The target is an LLM class flavin-dependent oxidoreductase from Eubacteriales, possibly just one domain of it: MKRANARNYGHEVKGYIIANGITLTCMAAQLAEKYGWSRCMQNLSGKLRRGTFSYTEAVEIADILGYDIVWKKRKC

The starting design is an 86-residue helical minibinder: SLEELAQEAAKTMDAIVQGDDSDAKNKRLDNLVREVVKAKGADAIVRLFEKAAKSQGISEEKVKNYTKNIRVLAKVIAKEIAAENQ

Backbone model:
Amino acid sequence: MKRANARNYGHEVKGYIIANGITLTCMAAQLAEKYGWSRCMQNLSGKLRRGTFSYTEAVEIADILGYDIVWKKRKC
Amino acid sequence: SLEELAQEAAKTMDAIVQGDDSDAKNKRLDNLVREVVKAKGADAIVRLFEKAAKSQGISEEKVKNYTKNIRVLAKVIAKEIAAENQ
């Protein structure tokens, strides 16, 4: 069974960006300034579409949006 | 005119945030901001954008958020333009 129907975390991250009223062009500018990412919006867009960003990159995006990423231990 | 460019930038940004978020619209937003920064600098697009967004009935909360983000983008673009001229 393919994972094509599984959650796409890139779409979730993009959803957080848009929900906070930030465009990808503006997000790319802020990531470039603070974390040295490419200024190219299409690189960011591609990573989000494919879900190919690292955990570090997710943390950096979250930081700009004002989020902490939290690991909650499940209860049995 | 620069006012017309700012009107289009506000419309484009609001459309993106409301879900019409394509690479093409993001490129257009970048180009619109760049044209105003080239003509009158980063402070000009910030002032003109805020006025344009208010005139379009965009909520005060959204206008503040959008303008904050346009300010960062405009500063980055101004640095790029300065670097190109060296």
């Amino acid at each position: 069974m393919k994972r094509a129907n599984a959650r796409n975390y890139g779409h979730e991250v993009k959803g957080y960006i848009i929900a906070n009223g930030i465009t990808l062009t503006c997000m790319a500018a802020q990531l470039a300034e603070k974390y040295g990412w490419s200024r190219c919006m299409q690189n960011l867009s591609g990573k989000l579409r494919r879900g190919t960003f690292s955990y570090t990159e997710a943390v950096e995006i979250a930081d700009i949006l004002g989020y902490d990423i939290v690991w909650k231990k499940r209860k049995c | 005119s620069l006012e017309e460019l700012a009107q289009e930038a506000a419309k484009t940004m609001d459309a993106i945030v409301q879900g019409d978020d394509s690479d093409a619209k993001n490129k257009r937003l970048d180009n619109l901001v760049r044209e105003v920064v080239k003509a009158k600098g980063a402070d000009a697009i910030v002032r003109l954008f805020e006025k344009a967004a208010k005139s379009q009935g965009i909520s005060e909360e959204k206008v503040k958020n959008y303008t904050k983000n346009i300010r960062v983008l405009a500063k980055v673009i101004a640095k790029e333009i300065a670097a190109e001229n060296q």

The site centers on the target's G21-I22-T23 loop and the helical stretch after it, L24 through E33. Around these lie K14, I18 and N20 on one side and R39, M41, Q42, S45 and R49 on another. The binder approaches with helices 1, 2 and 4 and the loop between the first two. All structures here, and the effect of every replacement, are computed predictions rather than measurements. Each candidate is made from the best design so far, which I call the template, and is compared with it.

## Candidate 1: K27R

K27R, in binder helix 2, is predicted to be neutral. The lysine rests against the target's Q42, while the arginine only grazes Q42 and M41. The positive charge is preserved, and loosening this contact seems to cost little. The starting design remains the template.

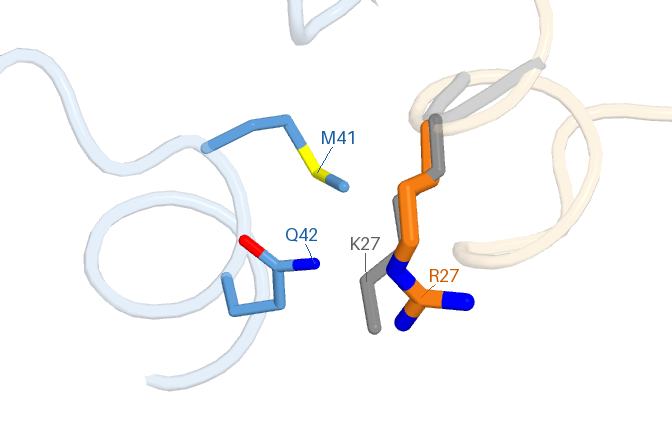
K27R beside target M41 and Q42, with the old side chain in gray, the new one in orange and target residues in blue. Each close-up shows one of several predicted models, with close polar atoms joined by dashes; the discussion ignores those that don't recur across predictions.

## Candidate 2: D23W and E80W

With D23W and E80W together, predicted affinity decreases sharply. In the template, D23 of helix 2 lies against target M41 and hydrogen bonds to S45, and E80 of helix 4 forms a salt bridge with target R39. The double tryptophan variant cannot be placed reliably on the target. Both replacements trade a well-partnered carboxylate for a bulky ring, so either could be responsible. Neither is kept.

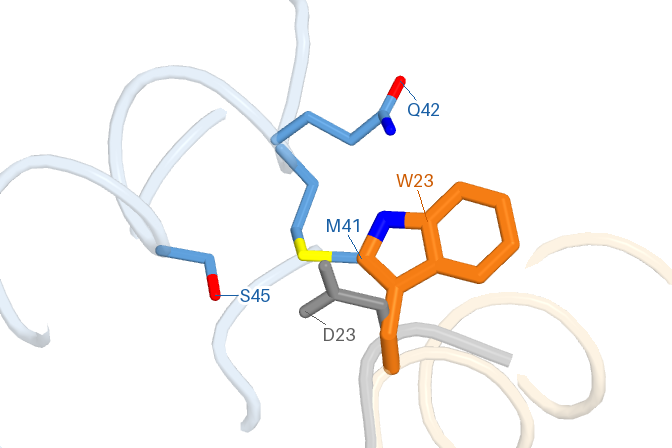
D23W with target M41, Q42 and S45.

## Candidate 3: N69S

Predicted affinity is essentially unchanged by N69S. This helix 4 asparagine touches target I22 and C26 and hydrogen bonds to Q30. The shorter serine keeps the C26 contact and the hydrogen bond but no longer reaches I22, which suggests that reaching I22 from here matters little. The template keeps N69.

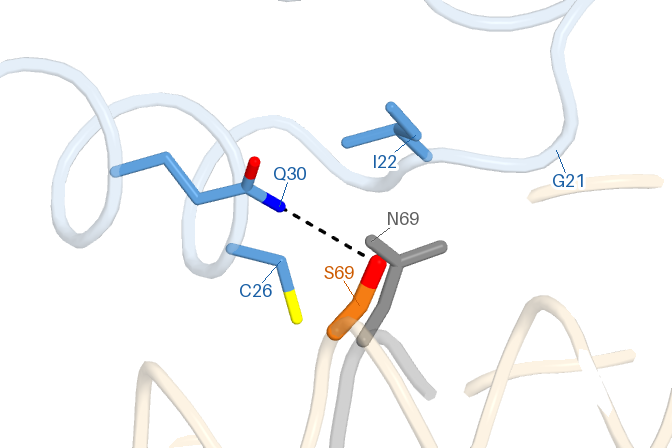
N69S among target G21, I22, C26 and Q30.

## Candidate 4: N69L

N69L is expected to bind about as well as the template. Leucine retains the contacts with target I22 and C26 but cannot hydrogen bond to Q30. Elsewhere, binder N26 gains a hydrogen bond to T25, and binder N65 loses its bond to the N20 backbone. Together with the serine result, this makes position 69 look tolerant of both polar and nonpolar side chains. N69 stays.

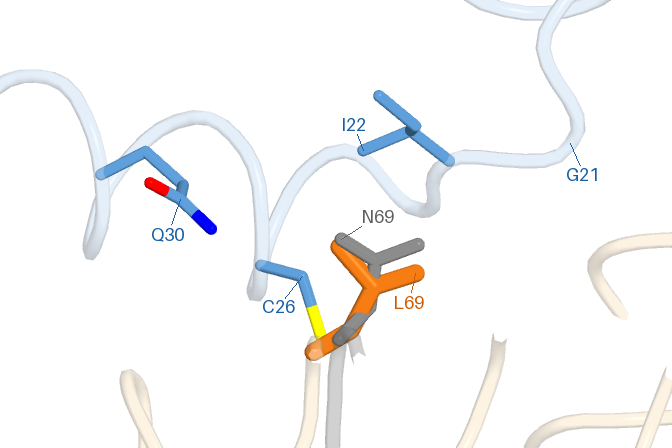
N69L among target G21, I22, C26 and Q30.

## Candidate 5: I16K and V76L

The pair I16K and V76L is predicted to bind far worse. I16, in helix 1, normally sits against target T23, and V76, in helix 4, against A29, E33 and R39. No dependable bound structure emerges for the variant. Lysine may bring a charge into a nonpolar contact, and leucine may be too long for the space valine fills, but the two effects cannot be separated. Both are dropped.

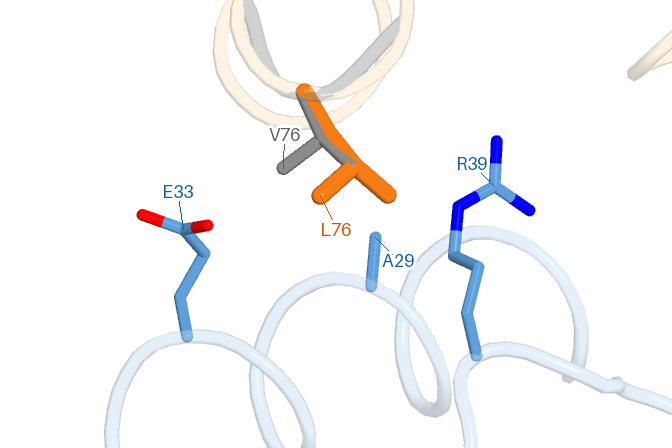
V76L, laid onto the template's pose, with target A29, E33 and R39.

## Candidate 6: L73F

L73F is predicted to be strongly deleterious. The helix 4 leucine lies on target C26 and A29, and phenylalanine touches both of those plus T25. Binder N26 and D30 also add contacts with T25, while V76 loses its contact with R39. More contacts need not mean a better fit: the rigid ring may be too large to settle against these small target side chains without disturbing its neighbors. L73 is retained.

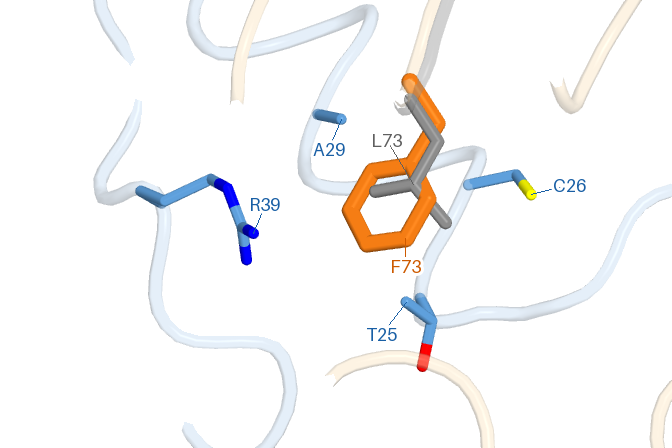
L73F against target T25, C26, A29 and R39.

## Candidate 7: I77V

I77V, also in helix 4, is predicted to weaken binding. Both isoleucine and valine only brush target R39, and binder N26 and D30 actually gain contacts with T25, so the interface does not explain the result. Perhaps the missing methyl group helps support the binder's own helices. The template is unchanged.

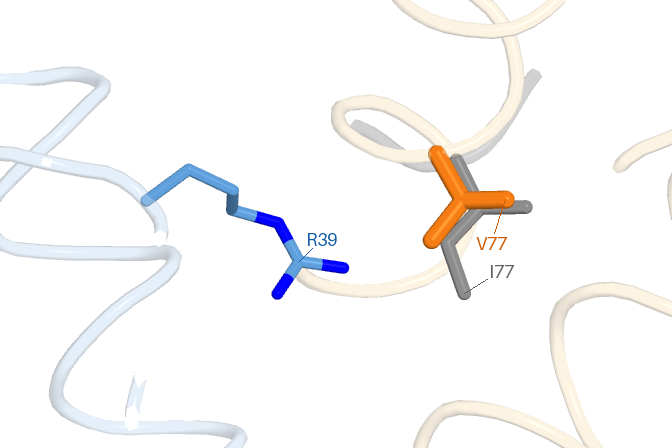
I77V near target R39.

## Candidate 8: I16L

The I16L variant is expected to be a stronger binder. Leucine lies against target T23 just as isoleucine does, and no other contact changes, so the contacts offer no clear reason. The two side chains are equal in size, but leucine branches farther from the backbone and is generally more comfortable in a helix, which might help. This candidate becomes the template.

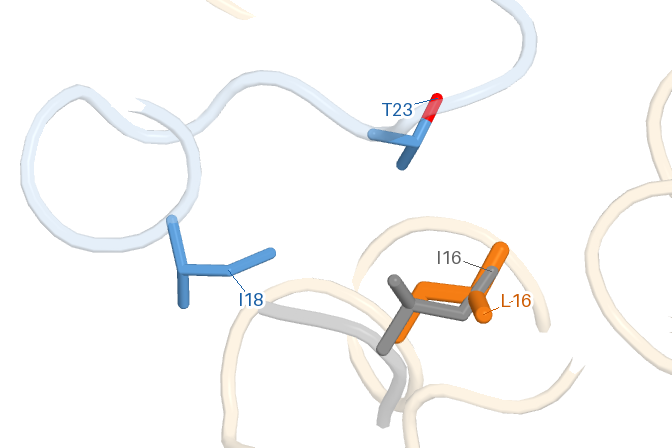
I16L with target I18 and T23.

## Candidate 9: D21S

D21S is predicted to leave binding about where it is. The aspartate, in the binder loop between helices 1 and 2, forms a salt bridge with target K14. Serine gives that up and only skims K14, I18 and L24. Salt bridges exposed to water often contribute little, and this one appears dispensable. The template keeps D21.

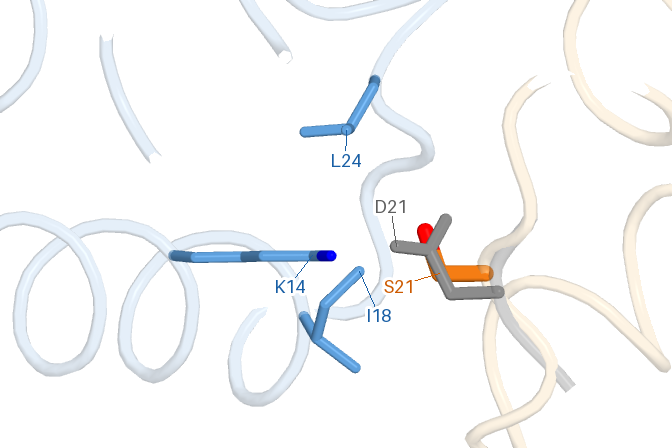
D21S near target K14, I18 and L24.

## Candidate 10: L16M

Predicted affinity decreases with L16M. Methionine still touches target T23, but its surroundings change. Binder L29 loses contact with T23, N26 loses its packing against L24, and D21 exchanges the K14 salt bridge for a hydrogen bond to the L24 backbone. N69 gains contact with I22. A longer, more flexible side chain may seat the target loop less well than a compact branched one. L16 stays.

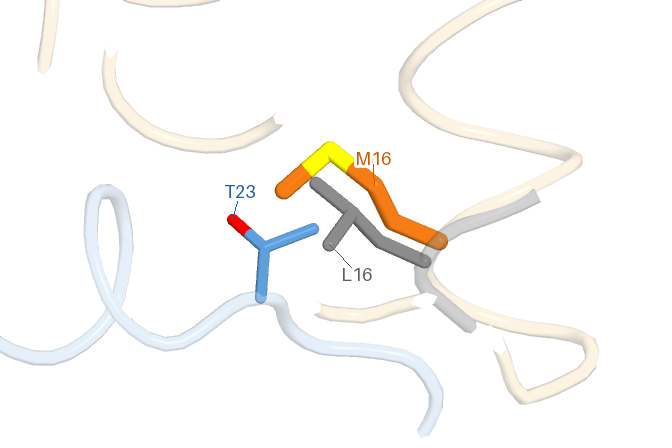
L16M against target T23.

## Candidate 11: R34K and N65D

Combining R34K with N65D is predicted to be deleterious. R34, in helix 2, puts a positive charge near the target's equally positive R39, and N65, in helix 4, hydrogen bonds to the backbone of target N20 and G21. Neither new residue holds a steady contact with the target. Binder L29 also loses T23, while D30 gains T25 and I77 gains R39.

Aspartate lacks the amide NH2 with which asparagine can donate to backbone carbonyls, so N65D is a plausible cause, though it is not tested alone. Neither replacement is carried forward.

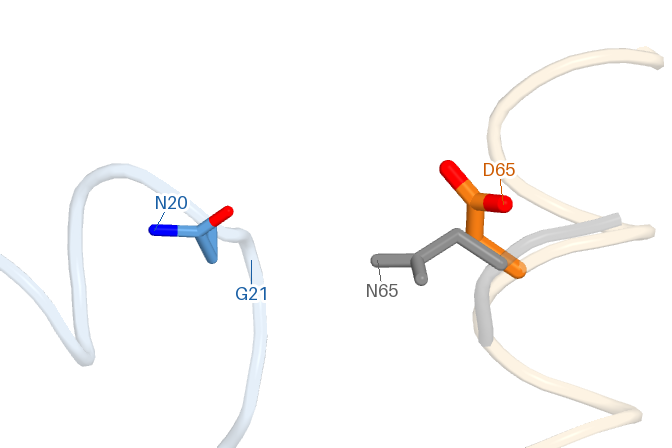
N65D beside target N20 and G21.

## Candidate 12: L16I and R34Q

L16I with R34Q is predicted to strengthen binding. Isoleucine keeps the contact that leucine makes with target T23. Glutamine only lightly touches R39 and removes the positive charge beside it, and binder D30 picks up a contact with T25.

Because L16I restores the original residue, this candidate is simply the starting design plus R34Q. It outranks the I16L template, which itself outranks the start, so R34Q can be credited with a gain over the start. Relief of repulsion is the likely reason, especially as R39 is the salt bridge partner of binder D30 and E80. This is the new template, with I16 and Q34.

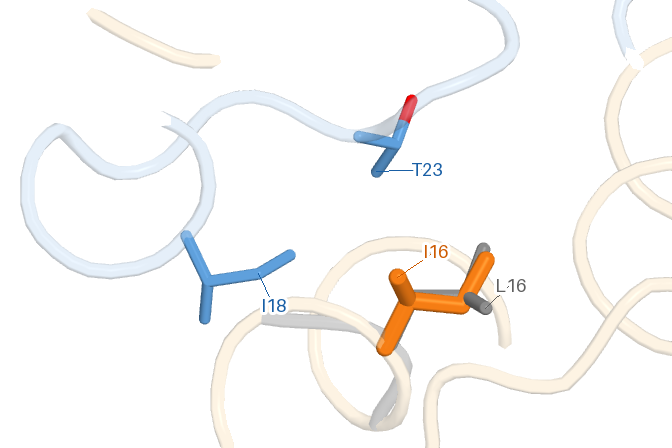
L16I with target I18 and T23.

## Candidate 13: M13G

M13G, in helix 1, is predicted to bind better. Methionine rests on target T23, whereas glycine hardly reaches it. Binder K75 also loses a salt bridge that it makes with E33 in the template, and E80 packs less against R39. These losses do not explain a gain, and glycine usually destabilizes helices. One possibility is that removing a long side chain relieves crowding around T23. G13 is carried into the template.

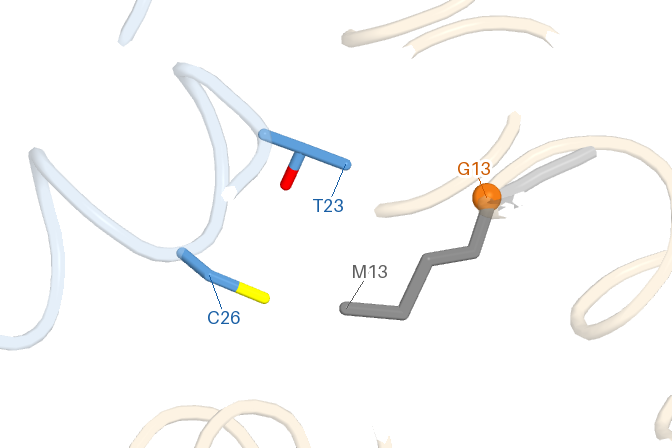
M13G near target T23 and C26.

## Candidate 14: L73A

L73A is expected to be a much weaker binder. In the current template, leucine covers target T25, C26 and A29, and alanine reaches only C26. New contacts from binder Y66 to G21 and from E80 to R39 evidently do not compensate. Since phenylalanine also fares badly here, the position seems to need a nonpolar side chain of intermediate size, enough to fill the space without crowding it. L73 stays.

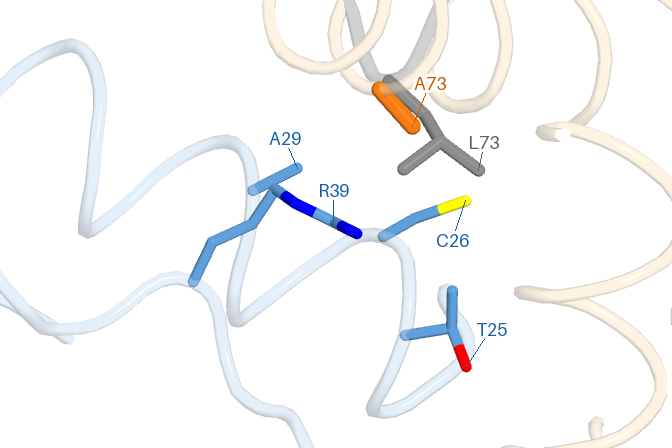
L73A against target T25, C26, A29 and R39.

## Candidate 15: D23F

D23F is predicted to weaken binding greatly. The aspartate touches target M41 and hydrogen bonds to S45, and with phenylalanine the complex has no trustworthy pose. A nearby methionine might seem to invite an aromatic ring, but the ring cannot replace the hydrogen bond and may not fit. This agrees with candidate 2, although it does not clear E80W. The template keeps D23.

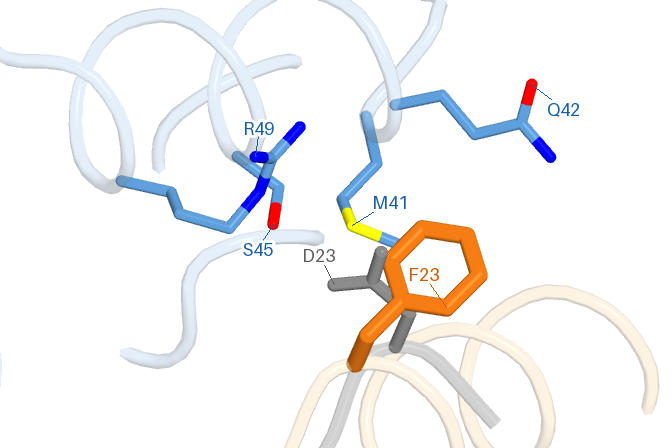
D23F with target M41, Q42, S45 and R49.

## Candidate 16: N26F

Predicted affinity decreases steeply with N26F. This helix 2 asparagine hydrogen bonds to the backbone of target L24 and T25, makes further hydrogen bonds with T25, and nestles against L24, T25 and M41. The phenylalanine variant has no reliable placement. It probably leaves target backbone groups without partners while forcing a ring into a tight spot. N26 is retained.

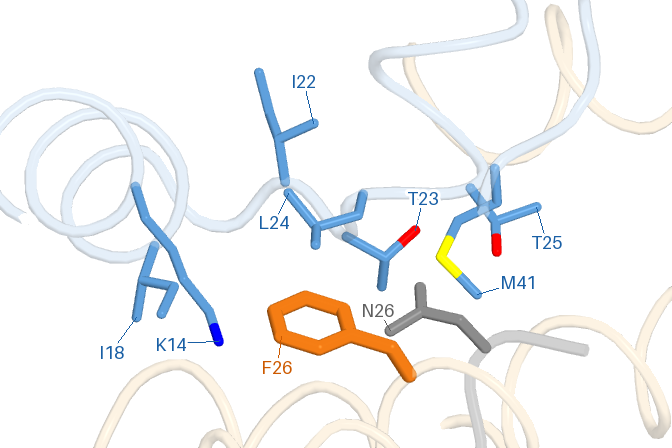
N26F surrounded by target K14, I18, I22, T23, L24, T25 and M41.

## Candidate 17: V17I and N26Y

V17I together with N26Y is predicted to bind much worse. In the template, V17 of helix 1 lies against target G21, and N26 makes the hydrogen bonds just described. Again the bound arrangement is too uncertain to read. Given N26F, the tyrosine is the likelier cause, since its hydroxyl sits too far out to mimic the amide. The effect of V17I alone is unknown, and neither replacement is kept.

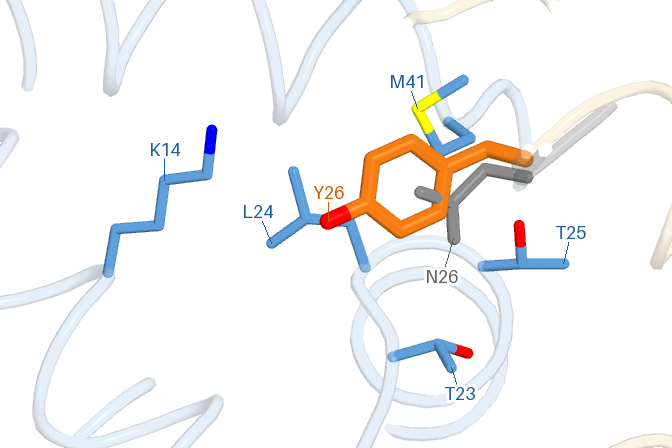
N26Y with target K14, T23, L24, T25 and M41.

## The resulting design

The best design overall is candidate 13: SLEELAQEAAKTGDAIVQGDDSDAKNKRLDNLVQEVVKAKGADAIVRLFEKAAKSQGISEEKVKNYTKNIRVLAKVIAKEIAAENQ

It differs from the start only by M13G and R34Q. It is expected to be a much stronger binder, and its interface is modelled with confidence.

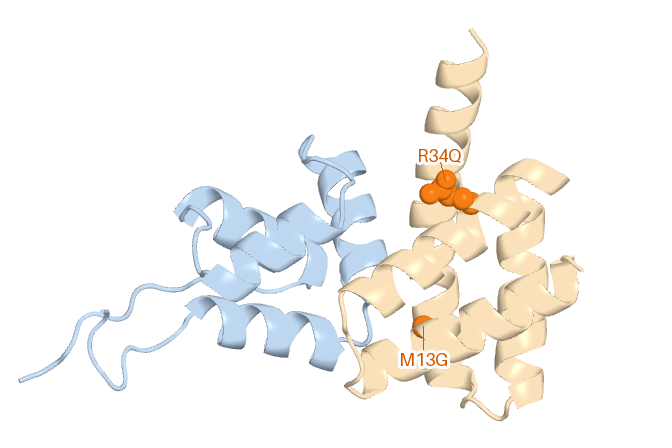
The final complex, with the target in pale blue, the binder in pale orange and the positions that differ from the start as orange spheres.

## What this target wants

The predictions favor small polar side chains where the binder meets the target's backbone and S45: asparagine at binder position 26, aspartate at 23 and, less certainly, asparagine at 65. They favor leucine at 73, over target T25, C26 and A29, and a branched aliphatic residue at 16, against T23. Isoleucine is preferred to valine at 77, and glycine to methionine at 13.

Near target R39, the favored design has acidic D30 and E80 and an uncharged residue at 34. V17, L29, V72, V76 and the K79 salt bridge with target E33 complete the interface, though none of these is tested on its own. Positions 21, 27 and 69 tolerate the replacements tried.

The predictions argue against aromatic rings at 23, 26 and 73, alanine at 73, methionine at 16, and arginine at 34, next to the target's R39.